Biochemist: Which surface does this 64-residue minibinder cover on its target, an Actinoplanes NucA/NucB deoxyribonuclease domain-containing protein?

Target: MECVIPDYEPPWDVNATNRPTFIRHMQSAEASGLRGFYPGGTPLTRLTDAGLRDQNGNTACPDRVNWPRPPGHSCDEYPFRSTHQGAFTGGGSGRTFDWCQITALPTGITGPNGYSSCMILAGENSSAGGLLNSFYINNRVIENDAFYTWVE

Starting binder: MFLRKVRLALKNIKNLEEAYEFYDDVYFEKLEEFEKNPELFEEFDKEVREFAKEKFGDEDAFDI

In silico complex, binder last:
Amino acid sequence: MECVIPDYEPPWDVNATNRPTFIRHMQSAEASGLRGFYPGGTPLTRLTDAGLRDQNGNTACPDRVNWPRPPGHSCDEYPFRSTHQGAFTGGGSGRTFDWCQITALPTGITGPNGYSSCMILAGENSSAGGLLNSFYINNRVIENDAFYTWVE
Amino acid sequence: MFLRKVRLALKNIKNLEEAYEFYDDVYFEKLEEFEKNPELFEEFDKEVREFAKEKFGDEDAFDI
């Protein structure tokens, strides 16, 4: 039975082989207690509204004038902008991690509420975005459908 | 020239899934070259993202 109950969606399964900086951010976010990781209690829920997704992205990853990107890097966020748990729609405060090259956010923050931002290799970020959107298409993850991220 | 080959290949892309496969195929084939030349990577990334916007109307196709 596909797509009948939100928690029937398979988790979005990502592996480390080709995207090590993306995976490292996900592992850091999970270790800090952010929600949405399989098999944790609170899943992410799909957000499809383009304006709200833009607000999530702009909140977690302010423009390059305020947060210069290292060469070949882009700003990654967790929970994803395409979820209600993203930086704007989910609320809460930002965190980062020692390796993430962001000085404007605190490190050492734990707990389920909020979001994390991290400068990662831009190609890994774009590739991961493609995988996530492919997951949404292939599993018919529509507005408000619940899913987990599973980092292998 | 690399970018001209990218633009020619994009003409054959019919849907977002093919765009994702193409992106990964090129990115992972060219990893060392992109590491040595981040500007080339940025041009490649921009070309594919602009193609997805123009062809499929999706500005967020490669955003997480």

Structural biologist: Mainly the target helix from A122 to N138, rich in glycine and serine. The binder's second and third helices lie against it, and its tail reaches toward target F80. All structures and outcomes here are computed predictions, not measurements.

Biochemist: The first mutant has E17->L, Y20->F and E33->I. Binder E17 hydrogen-bonds to target S134, Y20 covers target G130, N133 and S134, and E33 makes no lasting contact. Is it an improvement over the start?

Structural biologist: Yes, a predicted improvement, and it becomes the incumbent, the design that further substitutions build on. L17 lies against target S134, I137 and N138, F20 keeps tyrosine's contacts, and I33 stays uninvolved. Leucine meeting the nonpolar I137 may help, but no substitution is isolated.

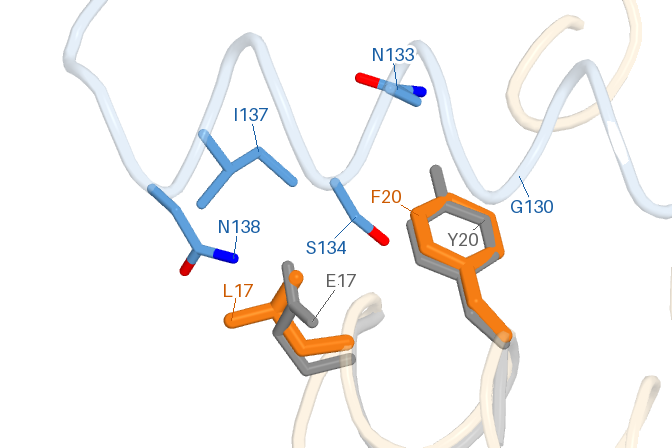
Y20->F and E17->L beside target G130, N133, S134, I137 and N138, with old side chains gray, new ones orange and target residues blue. Throughout, dashed lines are the polar contacts of just the one model drawn; the text counts only contacts that most of the models share.

Biochemist: Before I order L17->I, F28->M and I64->A, are they expected to hurt binding? Binder L17 has those three partners, F28 rests on target N18 and R19, and I64 on target G129 and L132.

Structural biologist: Yes, predicted binding suffers. I17 loses target N138, M28 loses target R19, and A64 shifts to target F80 and the R81 backbone. Thinner packing may be responsible.

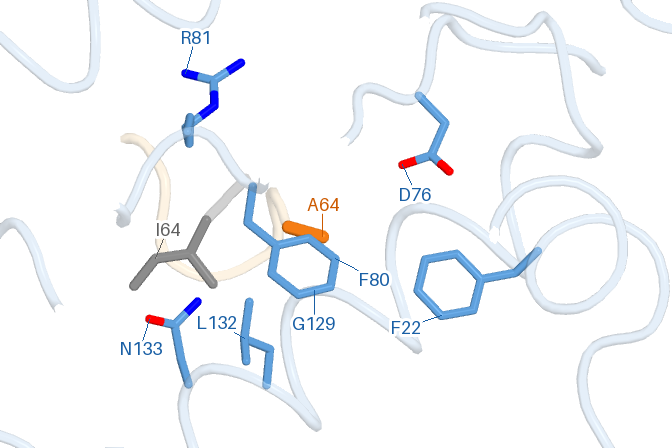
I64->A near target F80, R81, G129 and L132.

Biochemist: Would predicted binding be weaker or stronger with L17->P, Y23->A, D24->P and Y27->D? Besides L17's contacts, Y23 touches target S126 and S127, D24 bonds to target R19 and S127, and Y27 covers target G123.

Structural biologist: It is predicted to be much weaker. No reliable pose emerges, so new contacts are unknown. Two prolines could well disrupt the binder's second helix.

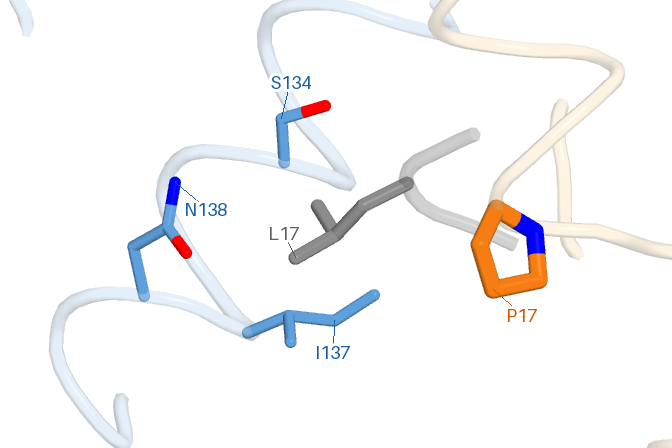
L17->P, overlaid on the earlier pose, near target S134, I137 and N138.

Biochemist: Should F20->W, F41->V, R49->E and A61->G count as a computed gain of binding? F20 covers target G130, N133 and S134, and F41 target A122 and G123. R49 hydrogen-bonds to target S126, while A61 grazes target G129 and N133.

Structural biologist: No, the mutant is predicted to lose binding. W20 gives up target S134, V41 gives up target G123, E49 has no stable partner, and G61 only brushes target N133. Several small losses probably add up.

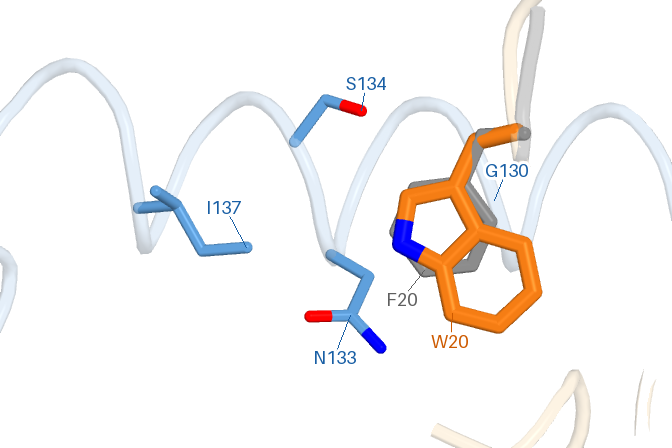
F20->W near target G130, N133, S134 and I137.

Biochemist: Good or bad for predicted binding: Y23->A, D45->G and A61->I? Y23 lies over target S126 and S127, D45 hydrogen-bonds to that same S126, and A61 skims target G129 and N133.

Structural biologist: Very bad, as modelled, with no dependable pose. Stripping two partners from target S126 is a plausible cause, and glycine may also loosen the binder's third helix.

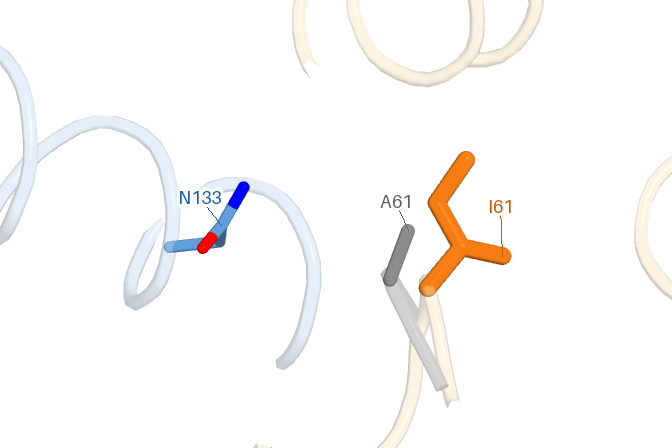
A61->I near target N133.

Biochemist: Is Y27->R alone, replacing the ring over target G123, expected to make a better or worse binder?

Structural biologist: A far worse one is predicted, with no convincing placement. Glycine leaves the helix backbone exposed, which probably suits a flat ring better than a flexible, charged chain.

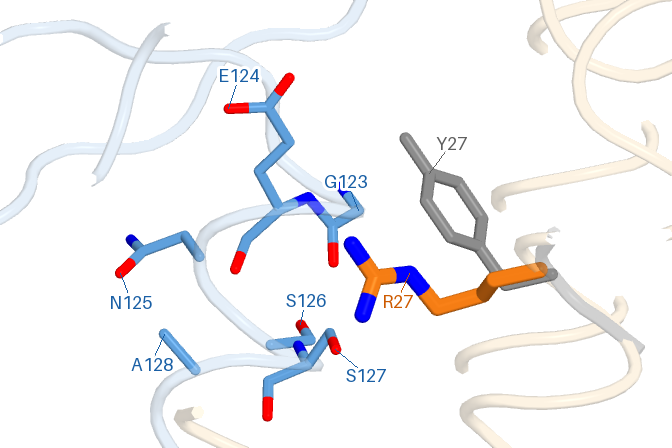
Y27->R, overlaid on the earlier pose, near target G123 through A128.

Biochemist: Is A61->N an improvement over the incumbent, whose alanine hardly reaches target G129 and N133?

Structural biologist: No, it's predicted to be on par, so alanine stays. N61 gains a backbone hydrogen bond to target N133, binder D58 pairs with target R53, and binder D60 meets target R81. The contacts don't explain the absence of a gain.

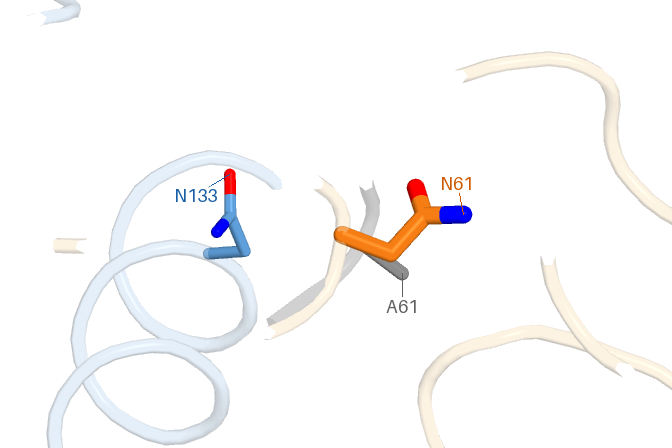
A61->N near target N133.

Biochemist: Would modelled binding be weaker or stronger with F20->M? The ring sits on target G130, N133 and S134.

Structural biologist: Much weaker binding is predicted. M20 touches the same three residues, while binder L16 loses target I137 and the tail gains backbone bonds to target N133. That hardly explains so large a drop, though a rigid ring may fit over the glycine more snugly.

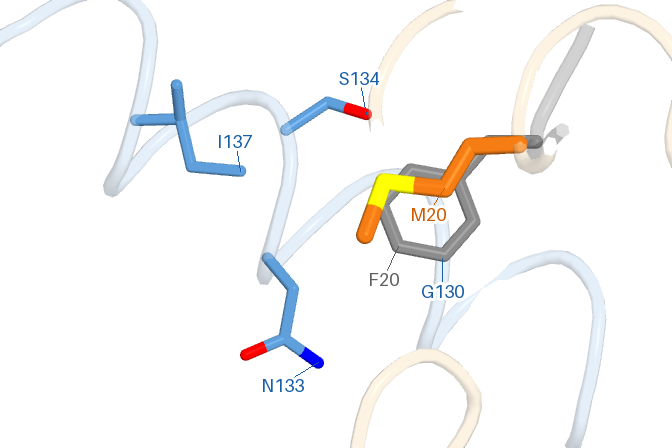
F20->M near target G130, N133, S134 and I137.

Biochemist: Should I64->P be considered an expected gain of binding? This terminal isoleucine touches target G129 and L132.

Structural biologist: Yes, it gains predicted binding and becomes the incumbent. P64 nestles among target F22, F80, N125, A128 and G129, and forms a backbone-to-backbone hydrogen bond with target R81. Its compact ring probably fits this pocket while restraining the tail.

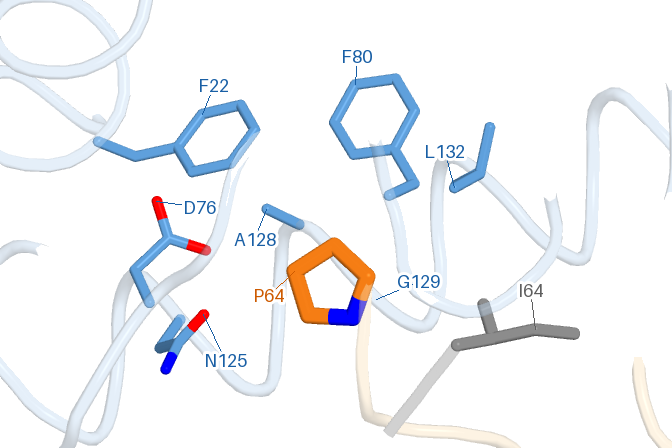
I64->P near target F22, F80, N125, A128 and G129.

Biochemist: Binder D63 now forms a salt bridge with target R81. Before I order D63->S, does it hurt?

Structural biologist: No, it's essentially neutral in the prediction, and the incumbent stands. S63 still leans on target R81, suggesting the charge is dispensable.

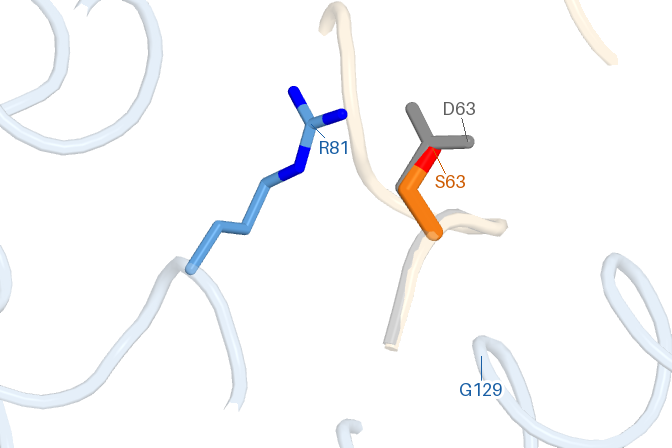
D63->S near target R81 and G129.

Biochemist: Good or bad: P64->E, replacing the proline tucked against target F22 and F80?

Structural biologist: Bad for predicted binding. E64 touches target F80 and L132 and bonds to target S82, but sits close to target D76. Repulsion between the two acids, in a largely nonpolar pocket, is the likely cost.

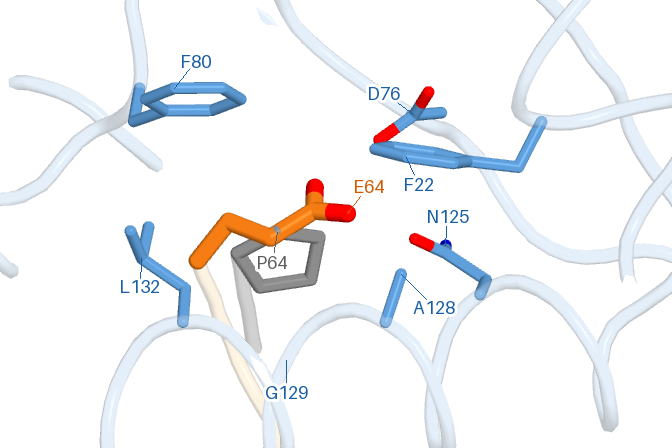
P64->E near target F22, D76, F80 and L132.

Biochemist: Could you assess whether Y23->F, over target S126 and S127, is expected to make a better or worse binder?

Structural biologist: Neither; predicted binding stays comparable, and the incumbent is unchanged. F23 covers both serines, so the hydroxyl seems to add little.

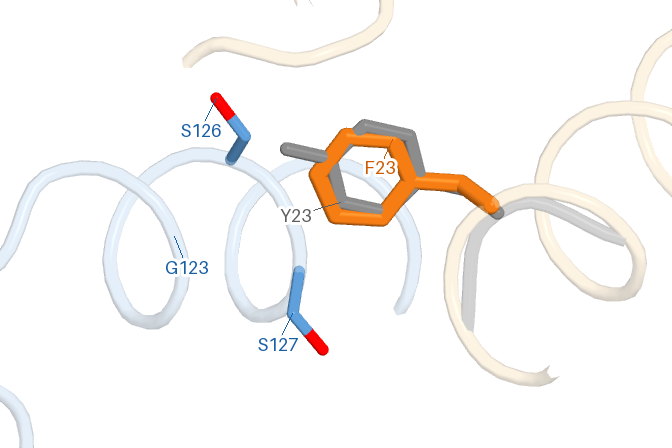
Y23->F near target G123, S126 and S127.

Biochemist: Is a mutant with Y23->I, F28->M and F41->V an improvement? Those rings cover the target pairs S126 and S127, N18 and R19, and A122 and G123, respectively.

Structural biologist: No, it's a large predicted step backward. The replacements lose target S127, R19 and G123, although V41 picks up target G72. Binder D45 and R49 also lose their bonds to target S126. Removing three rings together may change how the helices seat.

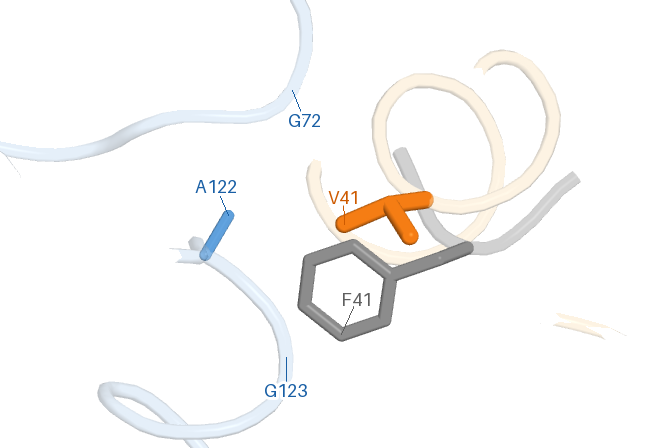
F41->V, with the old binder overlaid on the new pose, near target G72, A122 and G123.

Biochemist: Before I order A19->L, Y23->F, E59->K and D63->S together, do they hurt? A19 has no regular partner, Y23 covers target S126 and S127, E59 sits near target D54, and D63 pairs with target R81.

Structural biologist: No, they're actually predicted to help, and all four enter the incumbent. K59 forms a salt bridge with target D54, F23 and S63 touch the same partners, and L19 stays off the interface. Binder E42 also pairs with target R64, and binder D58 bonds to target N133 as A61 lets go of it. Since Y23->F and D63->S are each neutral alone, turning repulsion into attraction at 59 is a plausible reason, but it isn't separated from A19->L.

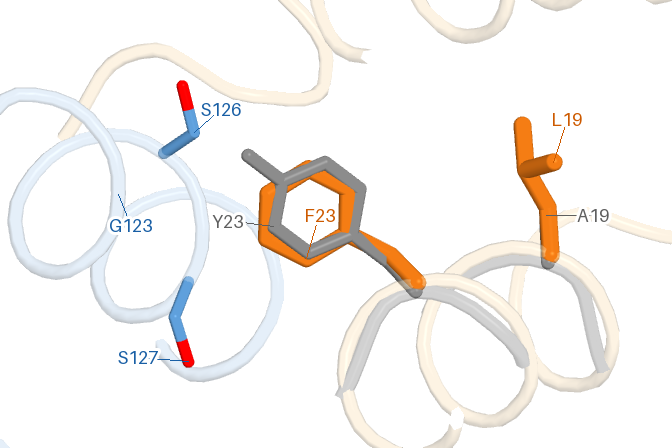
Y23->F and A19->L, shown with target G123, S126 and S127.

Biochemist: Would predicted binding be weaker or stronger with D24->N, F28->M and D60->F? D24 bonds to target R19 and S127, F28 covers target N18 and R19, and D60 pairs with target R53 and R81.

Structural biologist: Much weaker, as computed. N24 holds target R19 by a hydrogen bond instead of a salt bridge, M28 keeps only target N18, and F60 finds no lasting partner. Losing both acids probably matters beside these arginines.

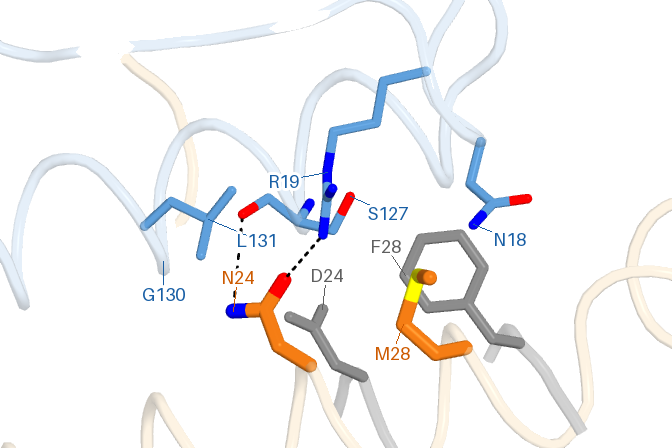
D24->N and F28->M near target N18, R19, S127 and L131.

Biochemist: Do L17->M, Y27->S, E42->L and P64->H amount to a gain? L17 touches target S134, I137 and N138, Y27 covers target G123, E42 pairs with target R64, and P64 fills the pocket.

Structural biologist: No, a large predicted loss. M17 drops target N138, S27 loses contact, and L42 merely brushes target A122. H64 keeps the pocket and adds hydrogen bonds, including to target D76 and N125. Either the other losses outweigh these, or burying a polar ring has its own cost.

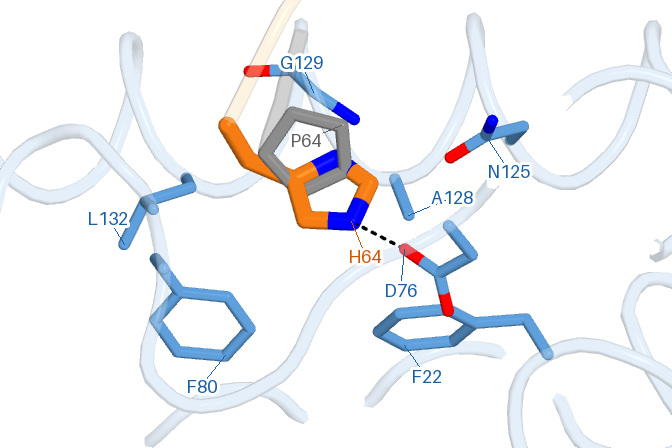
P64->H near target F22, D76, F80 and N125.

Biochemist: Good or bad: F20->Q, F28->R, D58->R and P64->L? F20 covers target G130, N133 and S134, and F28 target N18 and R19. D58 bonds to target N133, and P64 occupies the pocket.

Structural biologist: Very bad for predicted binding. Q20 touches target G130 and bonds to target S134, while R28 scarcely reaches target N18. R58 keeps its bond but approaches target R53, and L64 extends to target W12. Two lost rings and added repulsion may share the blame.

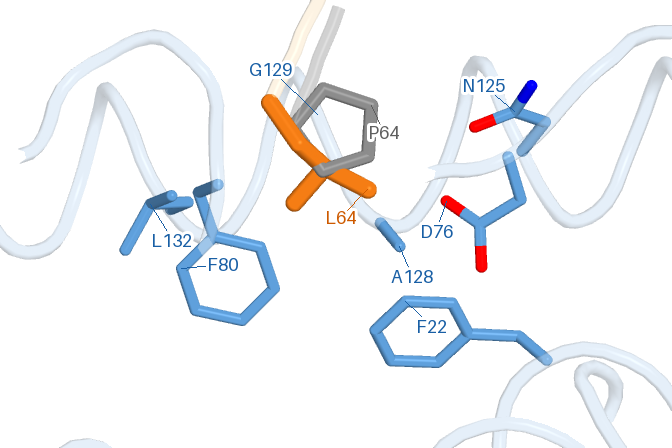
P64->L near target F22, F80, A128, G129 and L132.

Biochemist: Is F23->G, removing the ring over target S126 and S127, predicted to make a better or worse binder?

Structural biologist: A far worse binder is expected, and no trustworthy pose appears. With tyrosine and phenylalanine comparable here, the ring seems to be what counts, though glycine may also destabilize the helix.

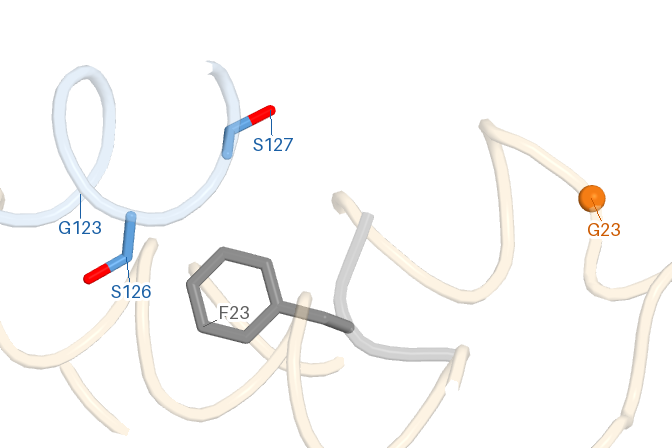
F23->G, overlaid on the earlier pose, near target G123, S126 and S127.

Biochemist: Which design comes out best overall?

Structural biologist: The one carrying E17->L, A19->L, Y20->F, Y23->F, E33->I, E59->K, D63->S and I64->P, predicted to bind far better than the start.

Final binder: MFLRKVRLALKNIKNLLELFEFFDDVYFEKLEIFEKNPELFEEFDKEVREFAKEKFGDKDAFSP

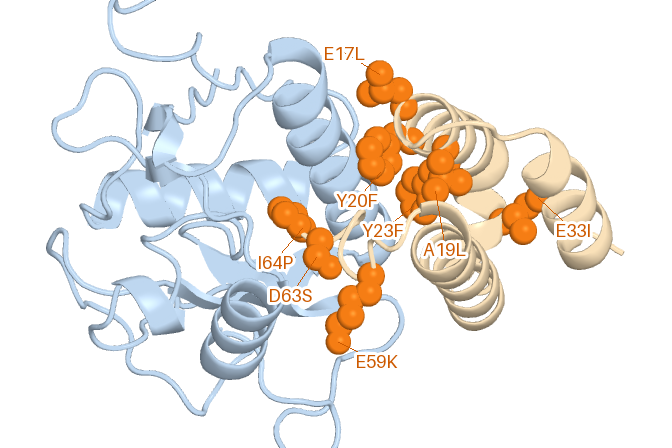
The final complex, with the target pale blue, the binder pale orange and side chains that differ from the start as orange spheres.

Biochemist: So what does this target want from a binder?

Structural biologist: The predictions favor aromatic rings against the target helix's glycines and serines: phenylalanine at binder position 20, phenylalanine or tyrosine at 23, and tyrosine at 27. They also favor proline at 64, in the pocket by target F22 and F80.

Less directly, from combined substitutions, they favor binder L17, F28 and F41 for packing, and D45 and R49 for bonding to target S126. Similar evidence supports acids at 24, 42 and 60 facing target arginines, and lysine at 59 facing target D54. Binder position 61 tolerates asparagine, and 63 serine.

They argue against replacing the rings with small or flexible side chains, putting proline or glycine in the contacting helices, and bringing an acid close to target D76.